Reading the interface between a minibinder and a bacterial phosphatase

The surface covered by this 67-residue minibinder runs along the N-terminal helix of a phosphatase from an Actinomycetes bacterium and spills onto neighbouring helices, strands and loops. Nothing here is measured: the structures come from a prediction model, and every effect on binding is at best a plausible estimate.

The target, possibly one domain of the enzyme: MRFKYRLQELAMKKLLLNSILPWHVIFDVDGVLTDGTFTYSANGKIYKVFGSHDSDALNILKDFCEISFVSADKRGFEISKKRVLDMGFDLQLADASDRLKLIRNLQSKSRIIFVADSFTDVSALQCADISAVPRNAHSQAKKVANIVLKANGGQGAVSEVSFLIMNTLRKKDIQNEQ

The starting binder: SREEEIVKEGKRLLKEMTPREAIIELAKRFGKSEEDAKILADVGEKFIRARPEEEKVAVLLALVRLA

Co-folded model of the target and the binder:
Amino acid sequence: MRFKYRLQELAMKKLLLNSILPWHVIFDVDGVLTDGTFTYSANGKIYKVFGSHDSDALNILKDFCEISFVSADKRGFEISKKRVLDMGFDLQLADASDRLKLIRNLQSKSRIIFVADSFTDVSALQCADISAVPRNAHSQAKKVANIVLKANGGQGAVSEVSFLIMNTLRKKDIQNEQ
Amino acid sequence: SREEEIVKEGKRLLKEMTPREAIIELAKRFGKSEEDAKILADVGEKFIRARPEEEKVAVLLALVRLA
Repeated sequence: MRFKYRLQELAMKKLLLNSILPWHVIFDVDGVLTDGTFTYSANGKIYKVFGSHDSDALNILKDFCEISFVSADKRGFEISKKRVLDMGFDLQLADASDRLKLIRNLQSKSRIIFVADSFTDVSALQCADISAVPRNAHSQAKKVANIVLKANGGQGAVSEVSFLIMNTLRKKDIQNEQ
Repeated sequence: SREEEIVKEGKRLLKEMTPREAIIELAKRFGKSEEDAKILADVGEKFIRARPEEEKVAVLLALVRLA
């Protein structure tokens, strides 16, 4: 377990440092910013629970790469949009095929890190230049991802991946300033 | 250098076999157990799938760091 994660981490850092193109991180919401749960009533989805470190980590990460958010959850979209906007970012409604097209379109100008958790995202996870999934991600997503994070969605996964990226890219920026 | 040798051999093997086979062969040549070579291959093949040769080199160098 720890040996495999260390290998994934080292390989990811090598790719981050070796790129000429800038990096762009795309986060799914449900199962990444959340643990994938929500409260439900006769009126539909009422609440989602988000991680306490996410906003702070993302606001540092944005100095090193572009950040986007996607959700396929039409019924819970406004809940997720409110949280993402309050962190200072925009949320795009995008299903699995939309995500694949989005990644491919962006790859002409940037390298893509895709963070998701679902079996519906296997193709997008494979298409991205680097894919990461939380520890509690679906088994089919974990099988194809480049790195399986130690933290669960909504419980540190965003902070974990953000620090992997920015600690690496911070070193690159220091070297290039001279 | 040892890193340059590993990169050169890895590039050669990737032309002749699958990424998984190449990583296993390289790992065994540099002293890894069969079990460790399989773990390295499981991780490494996902990182070098459908990538430019320069990025394949980056993954192969990561293997060196674990040796």

All mutations are in the binder, and target residues are always identified as such. Each candidate is built from and compared with the parent sequence, the best design so far.

What happens when p.Leu40Lys, p.Lys46Arg and p.Phe47Tyr enter helix 3 together?

Result: The candidate underperforms badly in silico, with no reliable pose. In the parent, Leu40 rests on target Leu7, Lys46 hydrogen-bonds with target Lys143 and Asn146, and Phe47 lies against target Gln8, Ala11, Met12, Leu15 and Asn146. Adding charge and a hydroxyl to largely nonpolar contacts may be costly, but no single mutation can be blamed.

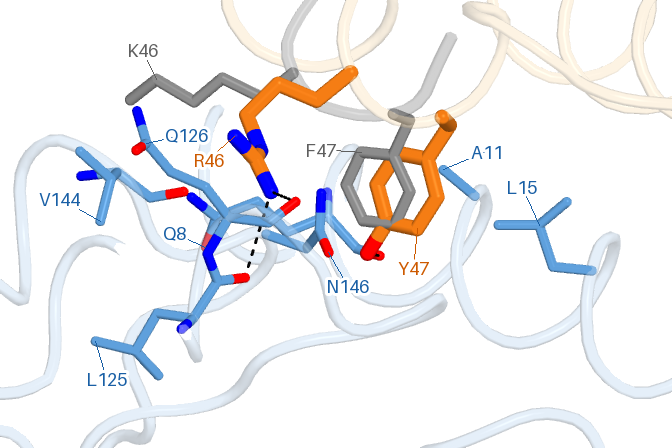
p.Phe47Tyr and p.Lys46Arg near target Gln8, Ala11, Leu15 and Asn146, with old side chains gray, new ones orange and target residues blue. The close-ups each come from a single predicted structure, whose polar contacts are dashed; the text goes by what most predictions agree on, which may be fewer bonds.

How does p.Phe47Asp fare alone?

Result: It underperforms by a wide margin in silico, and the model cannot place it confidently. A short carboxylate probably cannot replace the ring's cover over target Ala11, Met12 and Leu15, and would be expensive to strip of water.

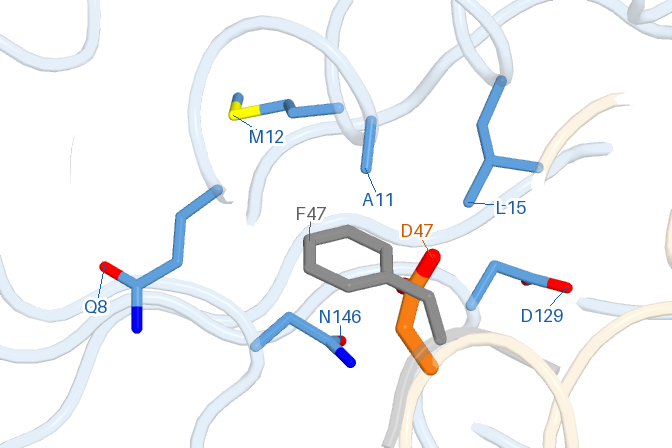
p.Phe47Asp, overlaid on the parent's pose, with target Ala11, Met12 and Leu15.

What does p.Leu66Ala do in the binder's C-terminal tail?

Result: This candidate outperforms the parent in silico and replaces it. Leucine lies against target Leu7 and Leu10, whereas alanine only grazes them. Binder Arg65 also ceases to sit near target Lys14, so relief of repulsion between positive charges may outweigh the lost packing.

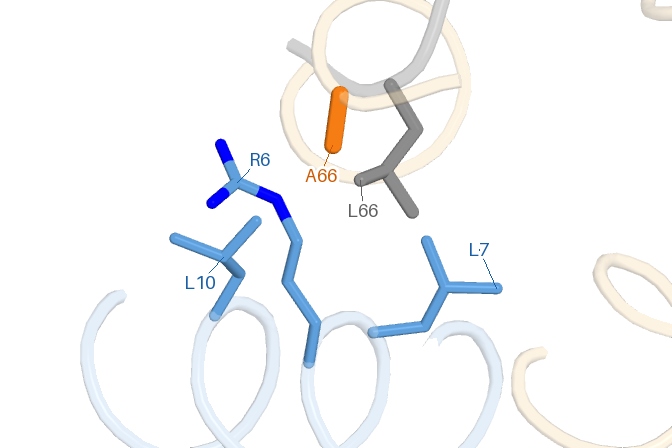
p.Leu66Ala beside target Arg6, Leu7 and Leu10.

What follows from p.Arg49Ala in helix 3, p.Arg51Lys in the next loop and p.Ala67Arg at the tip?

Result: The trio heavily underperforms in silico, and binds in a different modelled pose. Position 49 loses its faint contacts. Position 51 leaves target Leu15 and a backbone hydrogen bond at target Asp129 for target Phe3. Position 67 moves from that Phe3 to target Lys142 and Lys143, placing positive charge beside positive charge. The individual effects cannot be separated.

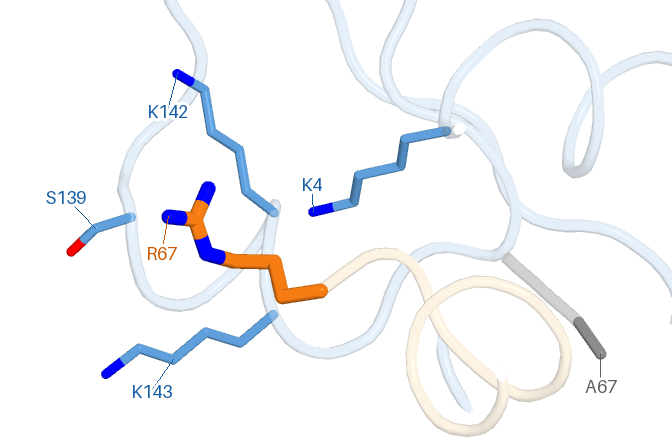
p.Ala67Arg near target Lys142 and Lys143, with the old binder overlaid on the new pose.

What about p.Val59Ile in helix 4?

Result: It ties with the parent in silico, and valine stays. Both branched side chains touch target Leu15, so the extra carbon seems to add little.

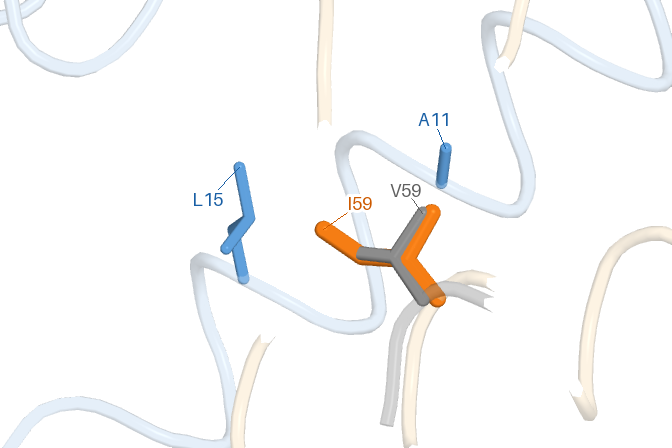
p.Val59Ile beside target Ala11 and Leu15.

How do p.Leu40Asn, p.Arg49Glu and p.Leu63Tyr behave together across helices 3 and 4?

Result: In silico they underperform severely, leaving no dependable pose. The parent's Leu40 and Leu63 both meet target Leu7, with Leu63 also reaching target Ala11. A polar amide and a bulky ring could disrupt that greasy junction, though the charge reversal at the lightly engaged position 49 may contribute.

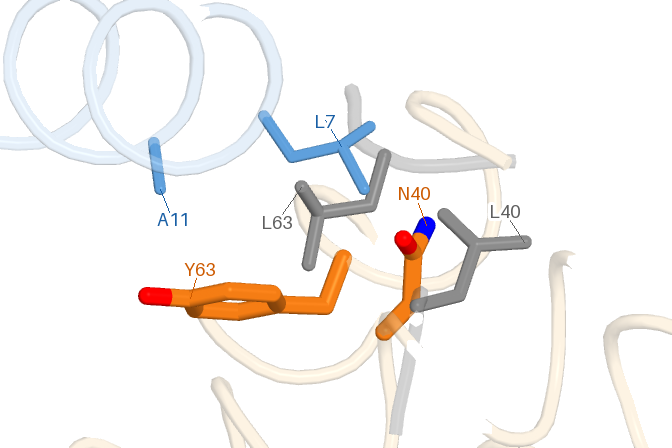
p.Leu63Tyr and p.Leu40Asn around target Leu7 and Ala11.

Where does p.Glu55Trp, in helix 4, lead?

Result: The candidate greatly underperforms in silico. Glutamate touches target Leu15 and forms a salt bridge with target Arg111, while tryptophan finds no stable partner. The pose shifts, and binder Arg51 loses its hold on target Leu15 and Asp129. The charge pair probably helps to position this end of the binder.

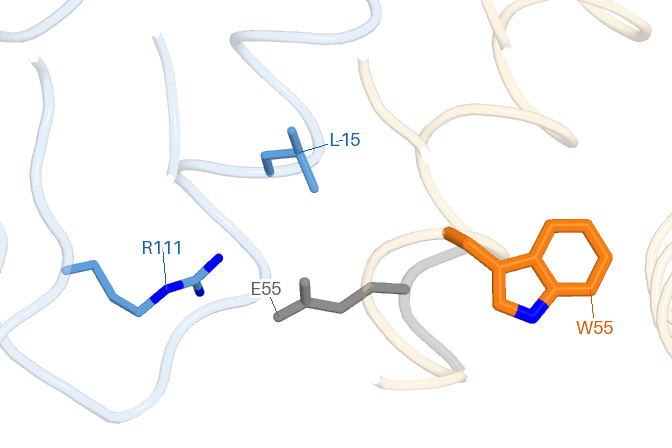
p.Glu55Trp with target Leu15 and Arg111.

What is the effect of p.Phe47Ser?

Result: It underperforms in silico. Of the ring's partners, serine keeps only target Leu15. The binder slides, with its Ile39 moving from target Phe3 to Leu7 and its Val43 trading target Lys4 and Leu7 for Ala11. The ring appears to hold helix 3 in register.

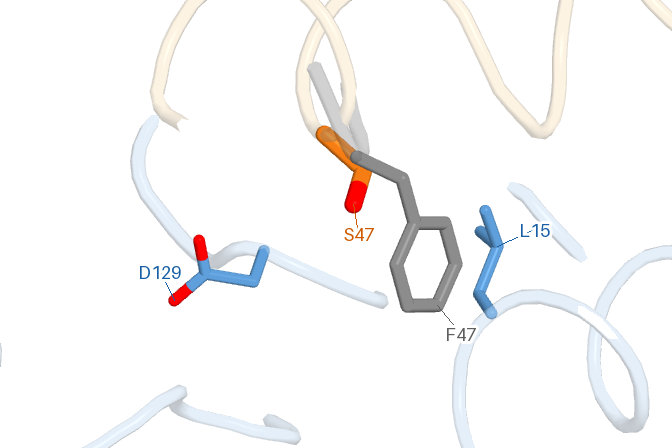
p.Phe47Ser near target Leu15 and Asp129, with the old binder overlaid on the new pose.

And p.Ala67Asn at the C-terminus?

Result: Asparagine outperforms alanine in silico and joins the parent sequence. Contact with target Phe3 gives way to a hydrogen bond from the binder's backbone to target Arg6. Since that bond does not use the new side chain, the benefit may come from how the tail settles.

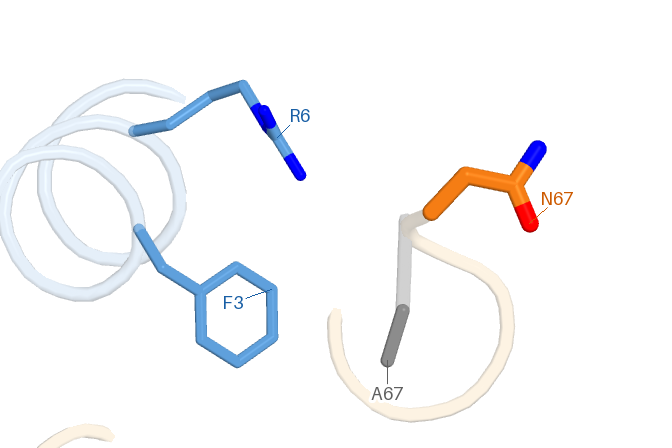
p.Ala67Asn with target Phe3 and Arg6.

What comes of combining p.Leu40Ile, p.Arg51Leu and, in helix 4, p.Ala62Val?

Result: The combination outperforms in silico and becomes the parent. Ile40 keeps target Leu7 and adds target Phe3. Leu51 keeps target Leu15, giving up the hydrogen bond to target Asp129 but removing a positive charge near target Arg111. Val62 reaches target Leu10 and Lys14, where the parent's alanine has no steady contact, and binder Val59 gains target Ala11. Fuller packing and less repulsion are both plausible causes, so the credit belongs to the set.

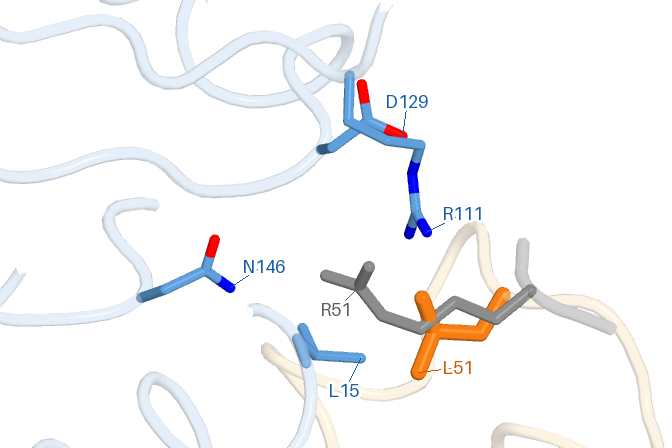
p.Arg51Leu with target Leu15, Arg111 and Asp129.

How does p.Lys56Ser in helix 4 compare?

Result: The two run level in silico, so the parent is unchanged. Neither residue consistently touches the target, which probably explains the indifference.

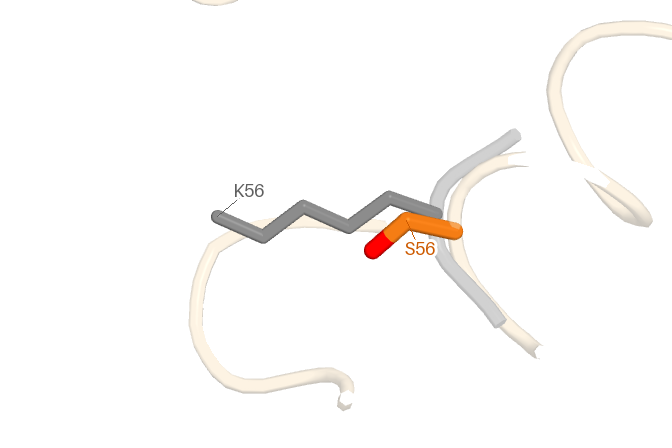
p.Lys56Ser, with no target residue near enough to draw.

What do p.Phe47Ile, p.Arg49Met and p.Leu63Gln do jointly?

Result: They underperform drastically in silico, and no trustworthy pose emerges. The ring at 47 goes, as does the leucine against target Leu7. So does Arg49, which in this parent touches target Gln126 and hydrogen-bonds to the backbone of target Val144. Any of these losses could matter.

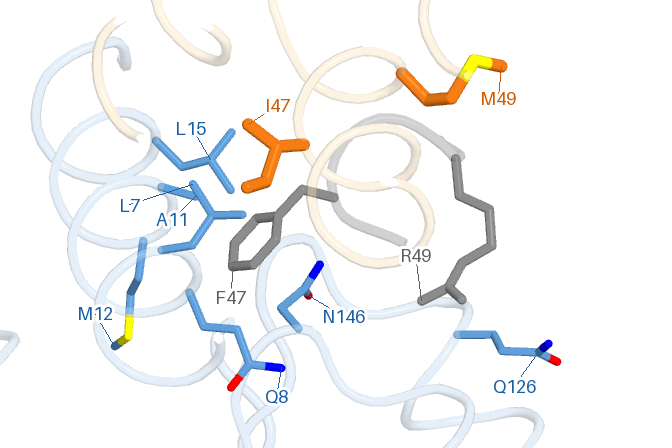
p.Phe47Ile and p.Arg49Met with target Ala11, Met12, Leu15 and Gln126.

What if p.Arg49Glu accompanies p.Ala66Gly and p.Asn67Glu?

Result: This candidate underperforms the parent in silico. Glu49 loses the contacts with target Gln126 and Val144. The tail only brushes the target either way, moving from target Phe3, Leu7 and Leu10 to Arg6 and Leu10. Position 49 shows the clearest loss, but it is not tested alone.

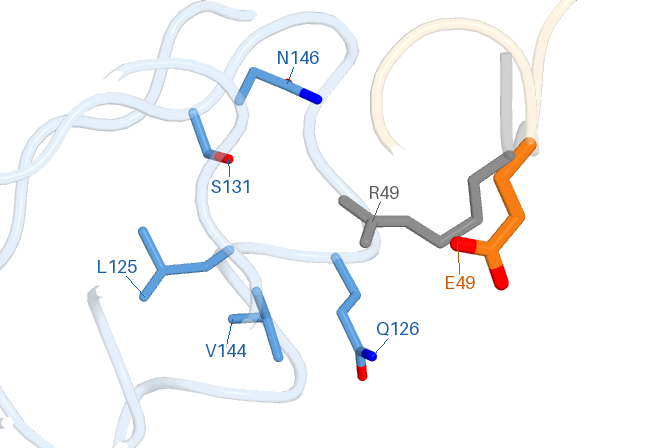
p.Arg49Glu near target Gln126, Val144 and Asn146.

How does p.Phe47His perform?

Result: Histidine underperforms sharply in silico. It retains target Gln8, Ala11 and Asn146 but loses Met12 and Leu15, suggesting that a smaller, polar ring misses the greasiest part of the patch. The contacts do not explain why this setback exceeds the one with serine.

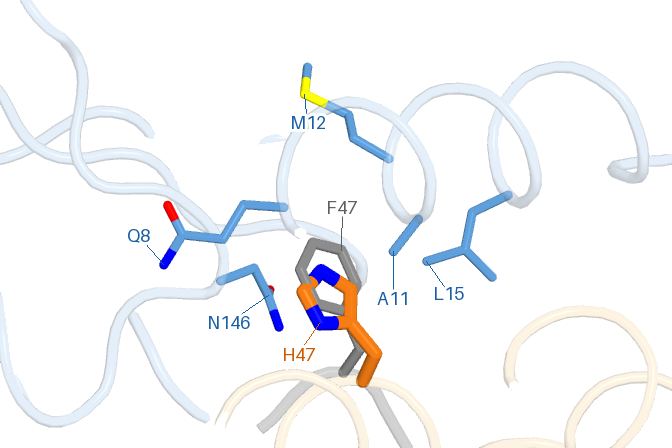
p.Phe47His with target Gln8, Ala11, Met12, Leu15 and Asn146.

Taken together, what do p.Phe47Leu, p.Glu55Phe and p.Val62Ala achieve?

Result: In silico, the set underperforms by a long way. Leu47 keeps only target Ala11 and Leu15. Phe55 touches target Asn18 in place of Leu15 and the Arg111 salt bridge, and Ala62 merely skims target Leu10 and Lys14. Binder Lys46 loses its hydrogen bond to target Asn146 and gains one to target Ala145. Several supports weaken at once, and the new contacts apparently cannot compensate.

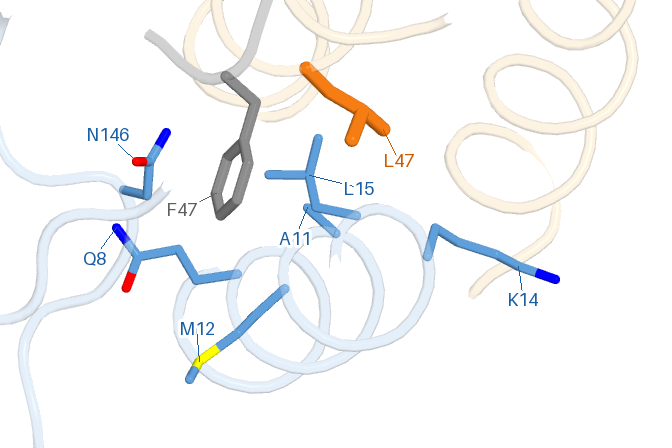
p.Phe47Leu with target Gln8, Ala11, Met12, Leu15 and Asn146.

What does p.Val59Ile do in the present parent?

Result: It performs about equally in silico and is not carried forward. Isoleucine keeps target Leu15 and exchanges target Ala11 for Lys14, seemingly an even trade.

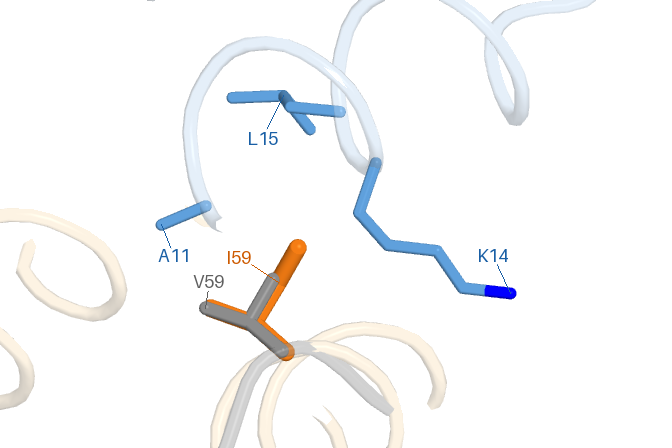
p.Val59Ile with target Ala11, Lys14 and Leu15.

How about p.Val62Ile, one helical turn along?

Result: In silico it roughly matches the parent, which stands. Both residues lie against target Leu10 and Lys14, while binder Val59 loses target Ala11. The added bulk brings no new partner.

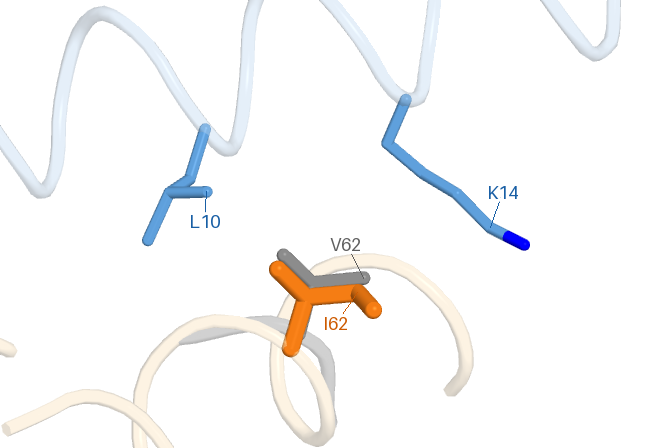
p.Val62Ile against target Leu10 and Lys14.

What happens with p.Phe47Trp, p.Leu51Glu and p.Ala66Tyr?

Result: The candidate underperforms markedly in silico, without a credible pose. Tryptophan may overfill the phenylalanine's site, glutamate puts charge where leucine meets target Leu15, and tyrosine adds bulk near target Leu7 and Leu10. Which matters most is unresolved.

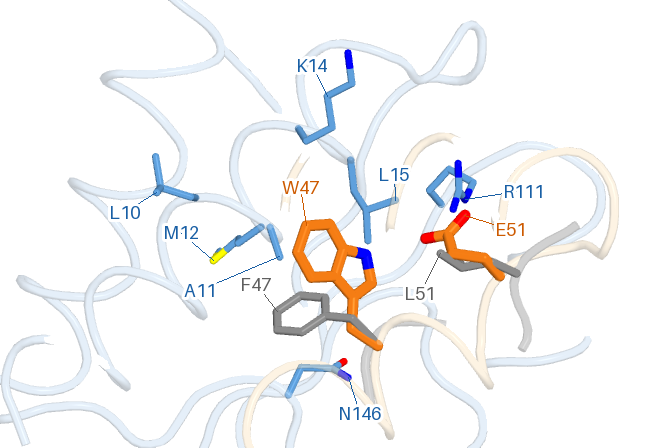
p.Phe47Trp and p.Leu51Glu, overlaid on the parent's pose, with target Met12, Leu15 and Arg111.

The best design carries p.Leu40Ile, p.Arg51Leu, p.Ala62Val, p.Leu66Ala and p.Ala67Asn. It far outperforms the starting binder in silico, with a confidently predicted interface.

Its sequence: SREEEIVKEGKRLLKEMTPREAIIELAKRFGKSEEDAKIIADVGEKFIRALPEEEKVAVLLVLVRAN

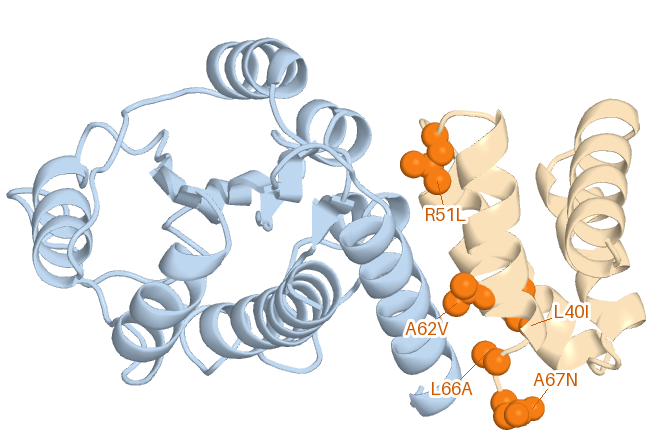
The whole final complex, with the target pale blue, the binder pale orange and side chains that differ from the start as orange spheres.

So what does this target want? The predictions favor a nonpolar face laid along its N-terminal helix, centred on binder Phe47 over target Ala11, Met12 and Leu15. Every candidate that replaces this ring underperforms, although only aspartate, serine and histidine are tried alone. Around it, the favored design uses aliphatic side chains: Ile39 and Ile40 by target Phe3, Val43 and Leu63 on target Leu7, Leu51 and Val59 on target Leu15, and Val62 on target Leu10. Valine and isoleucine serve about equally at 59 and 62.

At the edges, the predictions favor binder Glu55 paired with target Arg111, along with the hydrogen bonds of binder Lys46 and Arg49 to the target's Lys143 to Asn146 stretch. The tail does best with Ala66 and Asn67, while position 56 tolerates serine. They argue against a bulky ring at 55 and, more tentatively because the evidence is indirect or combined, against polar residues at 40 and 63 and positive charge facing target Lys14, Arg111 or Lys142.